Student: A phenylalanine near the target's C-terminus touches both CDR1 and CDR2 of our nanobody. The target is a DUF6318 domain-containing protein from Micrococcaceae.

Target: MPKMPAKAKKHDLEGAAEFTKYYFELIEYTSVTNESKPISKVSSSDCELCDEAIIEPAKHNKEKGGWNTGGAFDLSISSAQKEGPDEVWVSFTYLQAGGQVYDPDKTVRTTLEETSTPVVGSFFLGWKDGWRVNSVEFPES

Starting binder: QVQLQESGGGLVQAGGSLRLSCAASGNRSSTALMGWYRQAPGKEREFVAAITIFLMIDYADSVKGRFTISRDNAKNTVYLQMNSLKPEDTAVYYCASGNGRYWGQGTQVTVSS

Tutor: That is target F138, numbering sequentially along each chain. Every structure and outcome here is computed, not measured. Each variant is built on, and compared with, the incumbent, our best binder so far.

Student: Binder S29 hydrogen-bonds to target E137 and F138, binder I53 contacts target Y94 and F138, and binder R101 pairs with target E48 and E52. Is binding better with S29Y/I53D/R101A?

Tutor: No, it is predicted to be far worse. Y29 reaches target L49 but loses the F138 bond, and A101 gives up the salt bridges. Removing that positive charge while placing aspartate against target F138 probably suits this acidic, partly hydrophobic surface poorly.

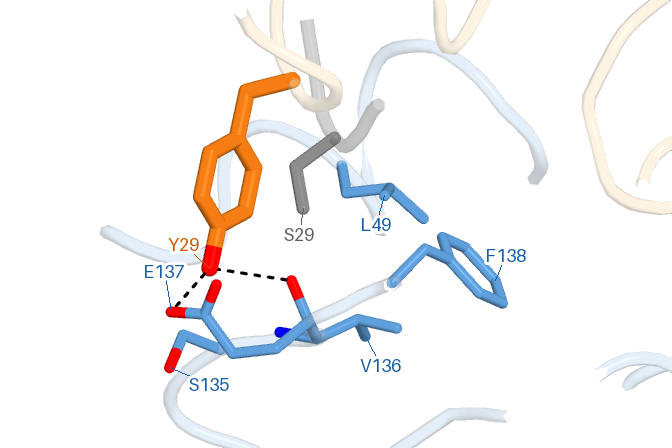
S29Y near target L49, E137 and F138, with the old side chain gray, the new one orange and target residues blue. Throughout, dashed lines are the polar contacts of just the one model drawn; the text follows the consensus of the predictions, so the two can differ.

Student: Binder R28 touches target F138, binder T52 hydrogen-bonds to target A53's backbone, and binder M56 nestles among target T30, S31, I54, P57 and A58. Does R28E/T52V/M56L favor or disfavor binding?

Tutor: It strongly disfavors predicted binding. E28 finds no stable partner, V52 lacks the bonding hydroxyl, and branched L56 only grazes the target. Any of these losses could contribute.

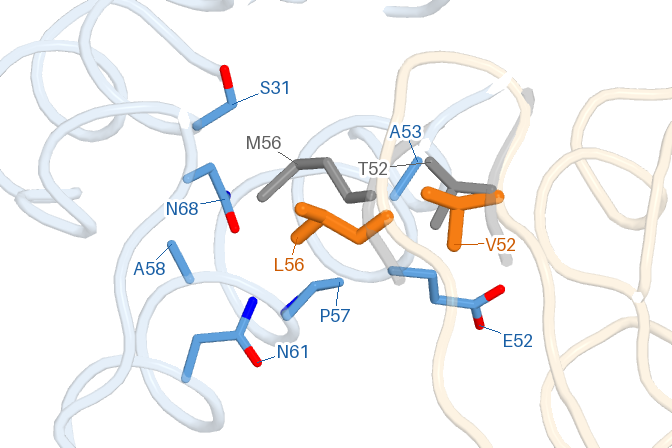
M56L and T52V near target S31, A53 and P57.

Student: Binder D58 forms a salt bridge with target K64. Would D58T be a stronger or weaker candidate?

Tutor: Stronger, the prediction suggests, so it becomes the incumbent. T58 rests against target P57 and H60, while binder D61 takes over the salt bridge. Threonine apparently adds packing without sacrificing the charge pairing.

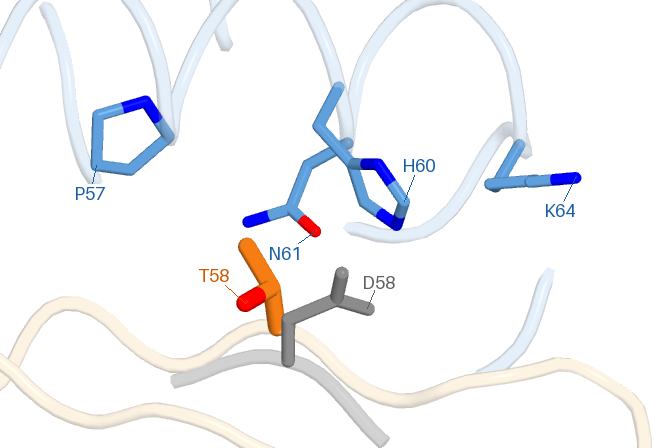
D58T near target P57, H60 and K64.

Student: Binder I57's backbone bonds to target N61, while binder S29 and M56 sit as before. Is S29Y/M56L/I57S better, worse or a tie?

Tutor: Worse, as modelled. S57 adds hydrogen bonds to target N68, but Y29 trades target E137 and F138 for E48 and L49, and L56 misses target T30 and A58. Leucine may fit this hollow less well than flexible methionine.

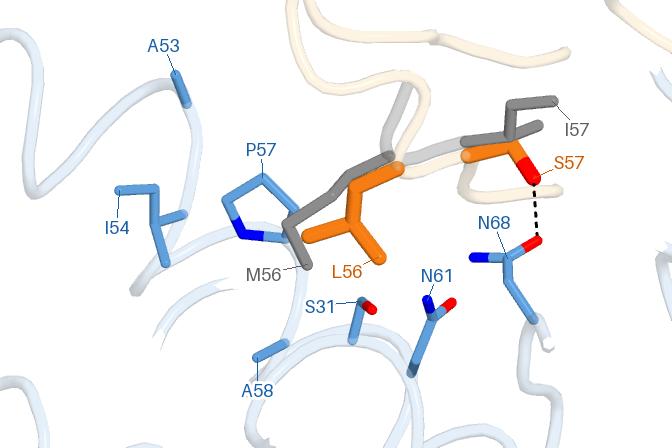
M56L and I57S near target S31, P57 and N68.

Student: Binder N99 now just brushes target E52, and binder S29 and T52 retain their hydrogen bonds. Does S29M/T52I/N99D improve binding?

Tutor: No, the prediction is far worse. No reliable binding arrangement emerges, so contacts cannot explain it. Removing hydroxyls and adding an acid near target E52 are plausible liabilities.

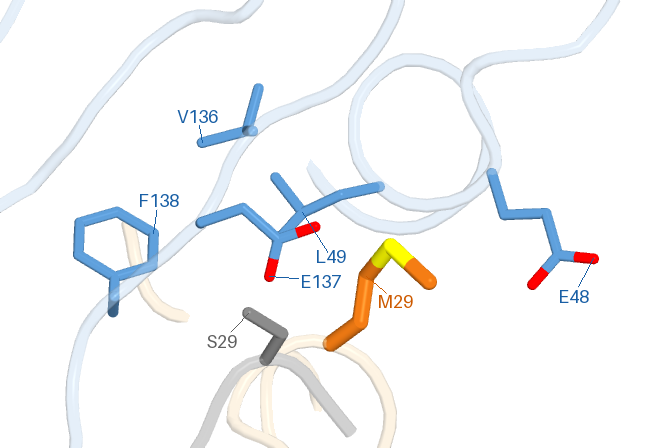
S29M with target L49, E137 and F138.

Student: Binder F54 sits in a pocket including target F24, I27, I54, F73 and Y94. Binder R28 touches target F138, and binder T58 meets target P57 and H60. Comment on whether R28K/F54M/T58N favors binding.

Tutor: It is predicted to disfavor binding heavily. M54 loses target A53 and I54 and the backbone bond to target Q96, while K28 makes only glancing contact. N58 gains hydrogen bonds, but poorer pocket filling may outweigh them.

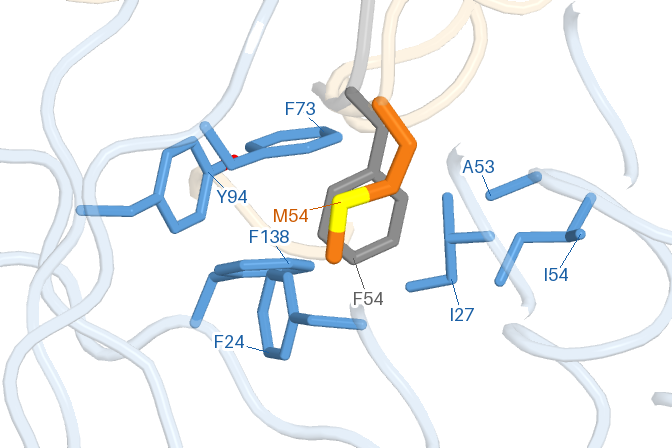
F54M among target F24, I27, F73 and Y94.

Student: Binder I53 contacts target Y94, V119 and F138; binder L55, target Q96; and binder Y59, target H60 and R109. Would I53V/L55G/Y59E be stronger or weaker?

Tutor: Stronger in the model, and all three are carried forward. V53 keeps target Y94 and F138, and G55 touches little. Binder E59 and D61 form salt bridges with target R109, as binder K64 does with target D103. Better charge matching may explain the gain, though no substitution is isolated.

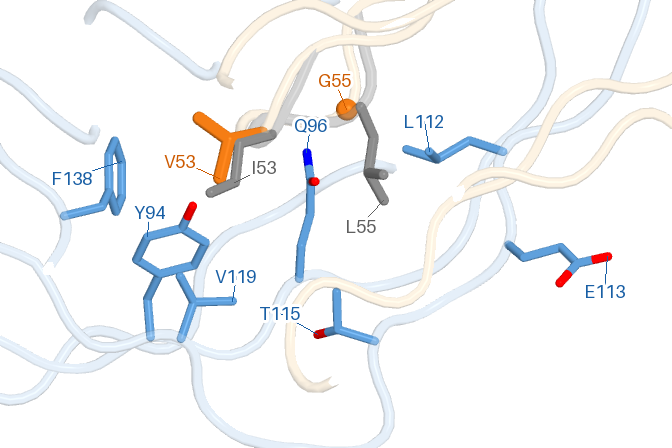
I53V and L55G near target Y94, Q96 and F138.

Student: Binder R28 now lies along target F138 through S141, binder T52 bonds to target A53, and binder N99 skims target E52. Tag R28L/T52S/N99R as better, worse or tie.

Tutor: Better, by prediction, making it the incumbent. L28 leans on target F138, S52 preserves the hydroxyl bond, and R99 pairs with target E56. Binder N27 also gains hydrogen bonds to target F138 and E140, so the benefit could come from several places.

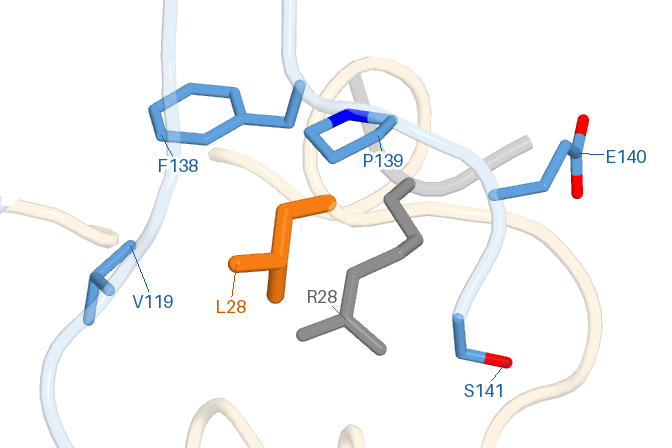
R28L near target F138, P139 and E140.

Student: Binder R99 contacts target E52 as well as E56. Is binding better with R99N alone?

Tutor: No, it is predicted to be about the same, and R99 stays. N99 loses the salt bridge at no evident cost, suggesting that the previous gain owes more to R28L, T52S or both.

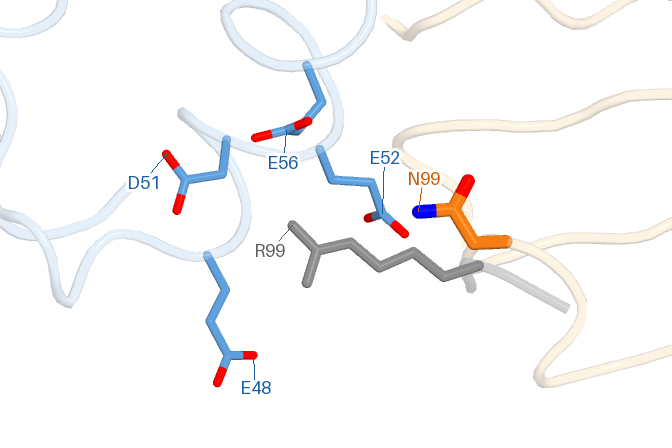
R99N near target E52 and E56.

Student: Binder S52 bonds to target A53, binder F54 fills the pocket, and binder R99 pairs with target E56. Does S52A/F54L/R99H favor or disfavor binding?

Tutor: It sharply disfavors computed binding. A52 loses the hydrogen bond, and L54 no longer reaches target F24 or I27. H99 bonds to target E56; since that position tolerates asparagine, the other substitutions are likelier causes.

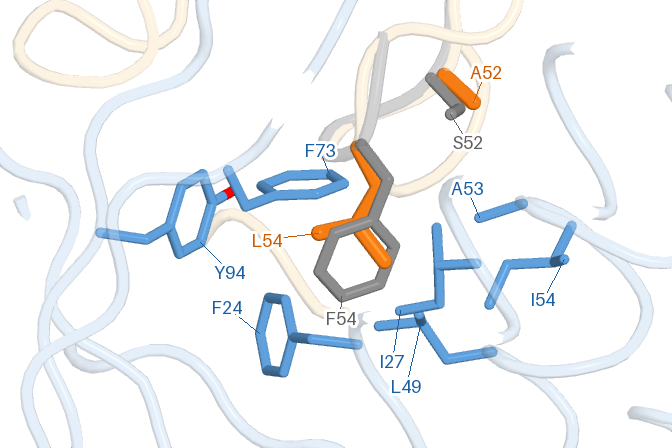
F54L and S52A near target F24, I27 and A53.

Student: Binder N27 bonds to target F138 and E140, binder T58 meets target P57 and H60, and binder R99 reaches target E56. Would N27H/T58S/R99S be a stronger or weaker candidate?

Tutor: Weaker, it seems from the prediction. H27 drops the bond to target E140, S58 swaps its packing for a bond to target N61, and S99 hardly engages. Threonine's methyl group may be part of what is missed.

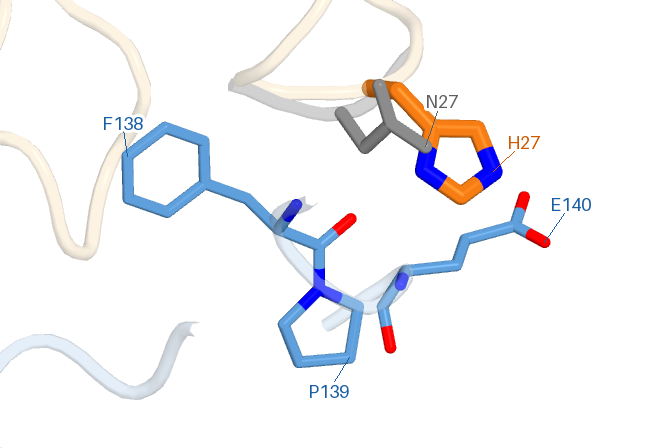
N27H beside target F138, P139 and E140.

Student: Binder E59 pairs with target R109, and its backbone bonds to target K64. How would you tag E59D: better, worse or tie?

Tutor: A predicted tie, so E59 stays. D59 forms salt bridges with both target residues, yet gains nothing overall. Either acid seems to serve here.

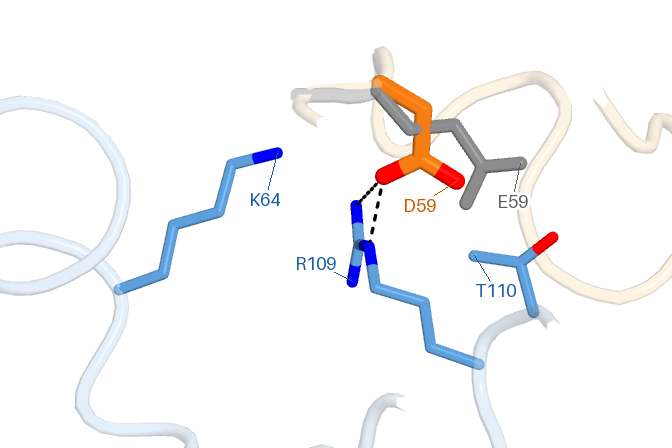
E59D near target K64 and R109.

Student: Binder L33 and R99 both touch target E52, and binder F54 occupies the pocket. Does the nanobody bind better with L33Q/F54M/R99G?

Tutor: No, it is expected to bind worse. Q33 keeps target E52 and G99 scarcely reaches it, while M54 loses target F24. Methionine again looks an incomplete replacement for the ring, although it is never tried alone.

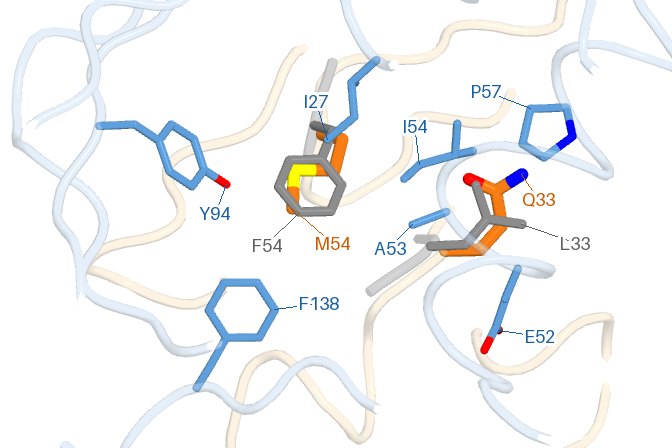
F54M and L33Q near target I27, E52 and Y94.

Student: Alongside binder F54 in its pocket, binder I57 contacts target N61 and L112, and binder E59 pairs with target R109. Comment on how F54E/I57K/E59V affects binding.

Tutor: It greatly disfavors predicted binding, and the binder cannot be placed with confidence. Chemistry suggests that burying a charge in a hydrophobic pocket is costly, and valine cannot keep a salt bridge.

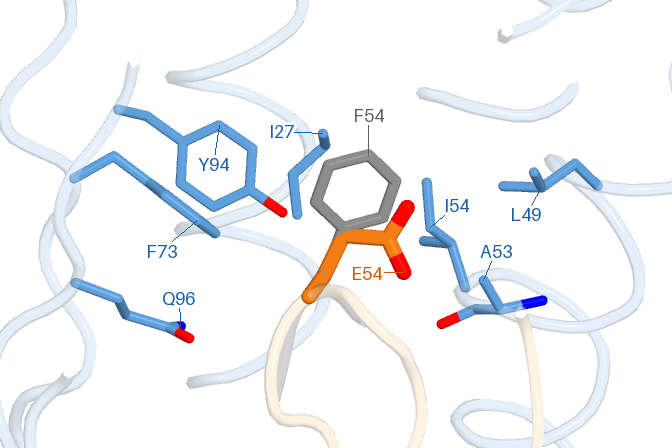
F54E laid onto the incumbent's pose, near target I27, F73 and Y94.

Student: Binder S52 bonds to target A53, binder I57 leans on target L112, and binder R99 pairs with target E56. Would S52T/I57T/R99N be stronger or weaker?

Tutor: Weaker, according to the model. T52 keeps its bond and N99 grazes target E52, while T57 keeps target N61 but loses L112. Since R99N alone ties, the likelier costs are that lost hydrophobic contact or the extra bulk at binder position 52.

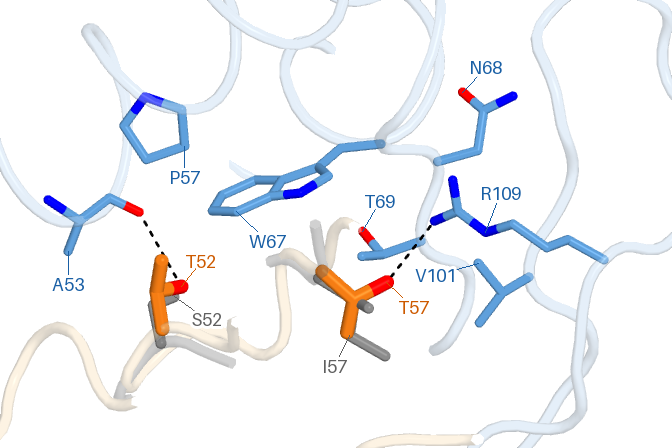
I57T and S52T near target A53, P57 and N68.

Student: Which design is best overall, and what does this target want?

Tutor: The incumbent carrying R28L/T52S/I53V/L55G/D58T/Y59E/N99R has a confidently modelled interface and is predicted to bind far better than the start.

Final binder: QVQLQESGGGLVQAGGSLRLSCAASGNLSSTALMGWYRQAPGKEREFVAAISVFGMITEADSVKGRFTISRDNAKNTVYLQMNSLKPEDTAVYYCASGRGRYWGQGTQVTVSS

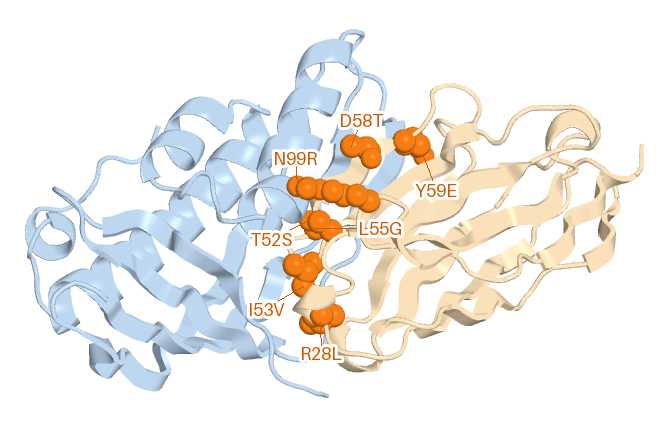
The final complex, with the target pale blue, the binder pale orange and side chains that differ from the start as orange spheres.

The predictions favor an interface centered on CDR2, with aromatic binder F54 reaching target F24 and I27, and flexible binder M56 lying between target T30 and P57. Around them, they favor a small hydroxyl side chain at binder 52 for target A53's backbone, isoleucine at binder 57, and an acid at binder 59 facing target R109. Binder T58, against target P57 and H60, is the only gain shown in isolation.

At the edge, the favored design places binder N27, L28 and S29 along target F138, while binder 99 accepts arginine or asparagine equally. The predictions argue against replacing binder F54, putting leucine at binder 56 or tyrosine at binder 29, and removing the hydroxyl at binder 52, though each warning comes from combined substitutions. They favor keeping the hydrophobic sites filled, and an extra salt bridge does not always help.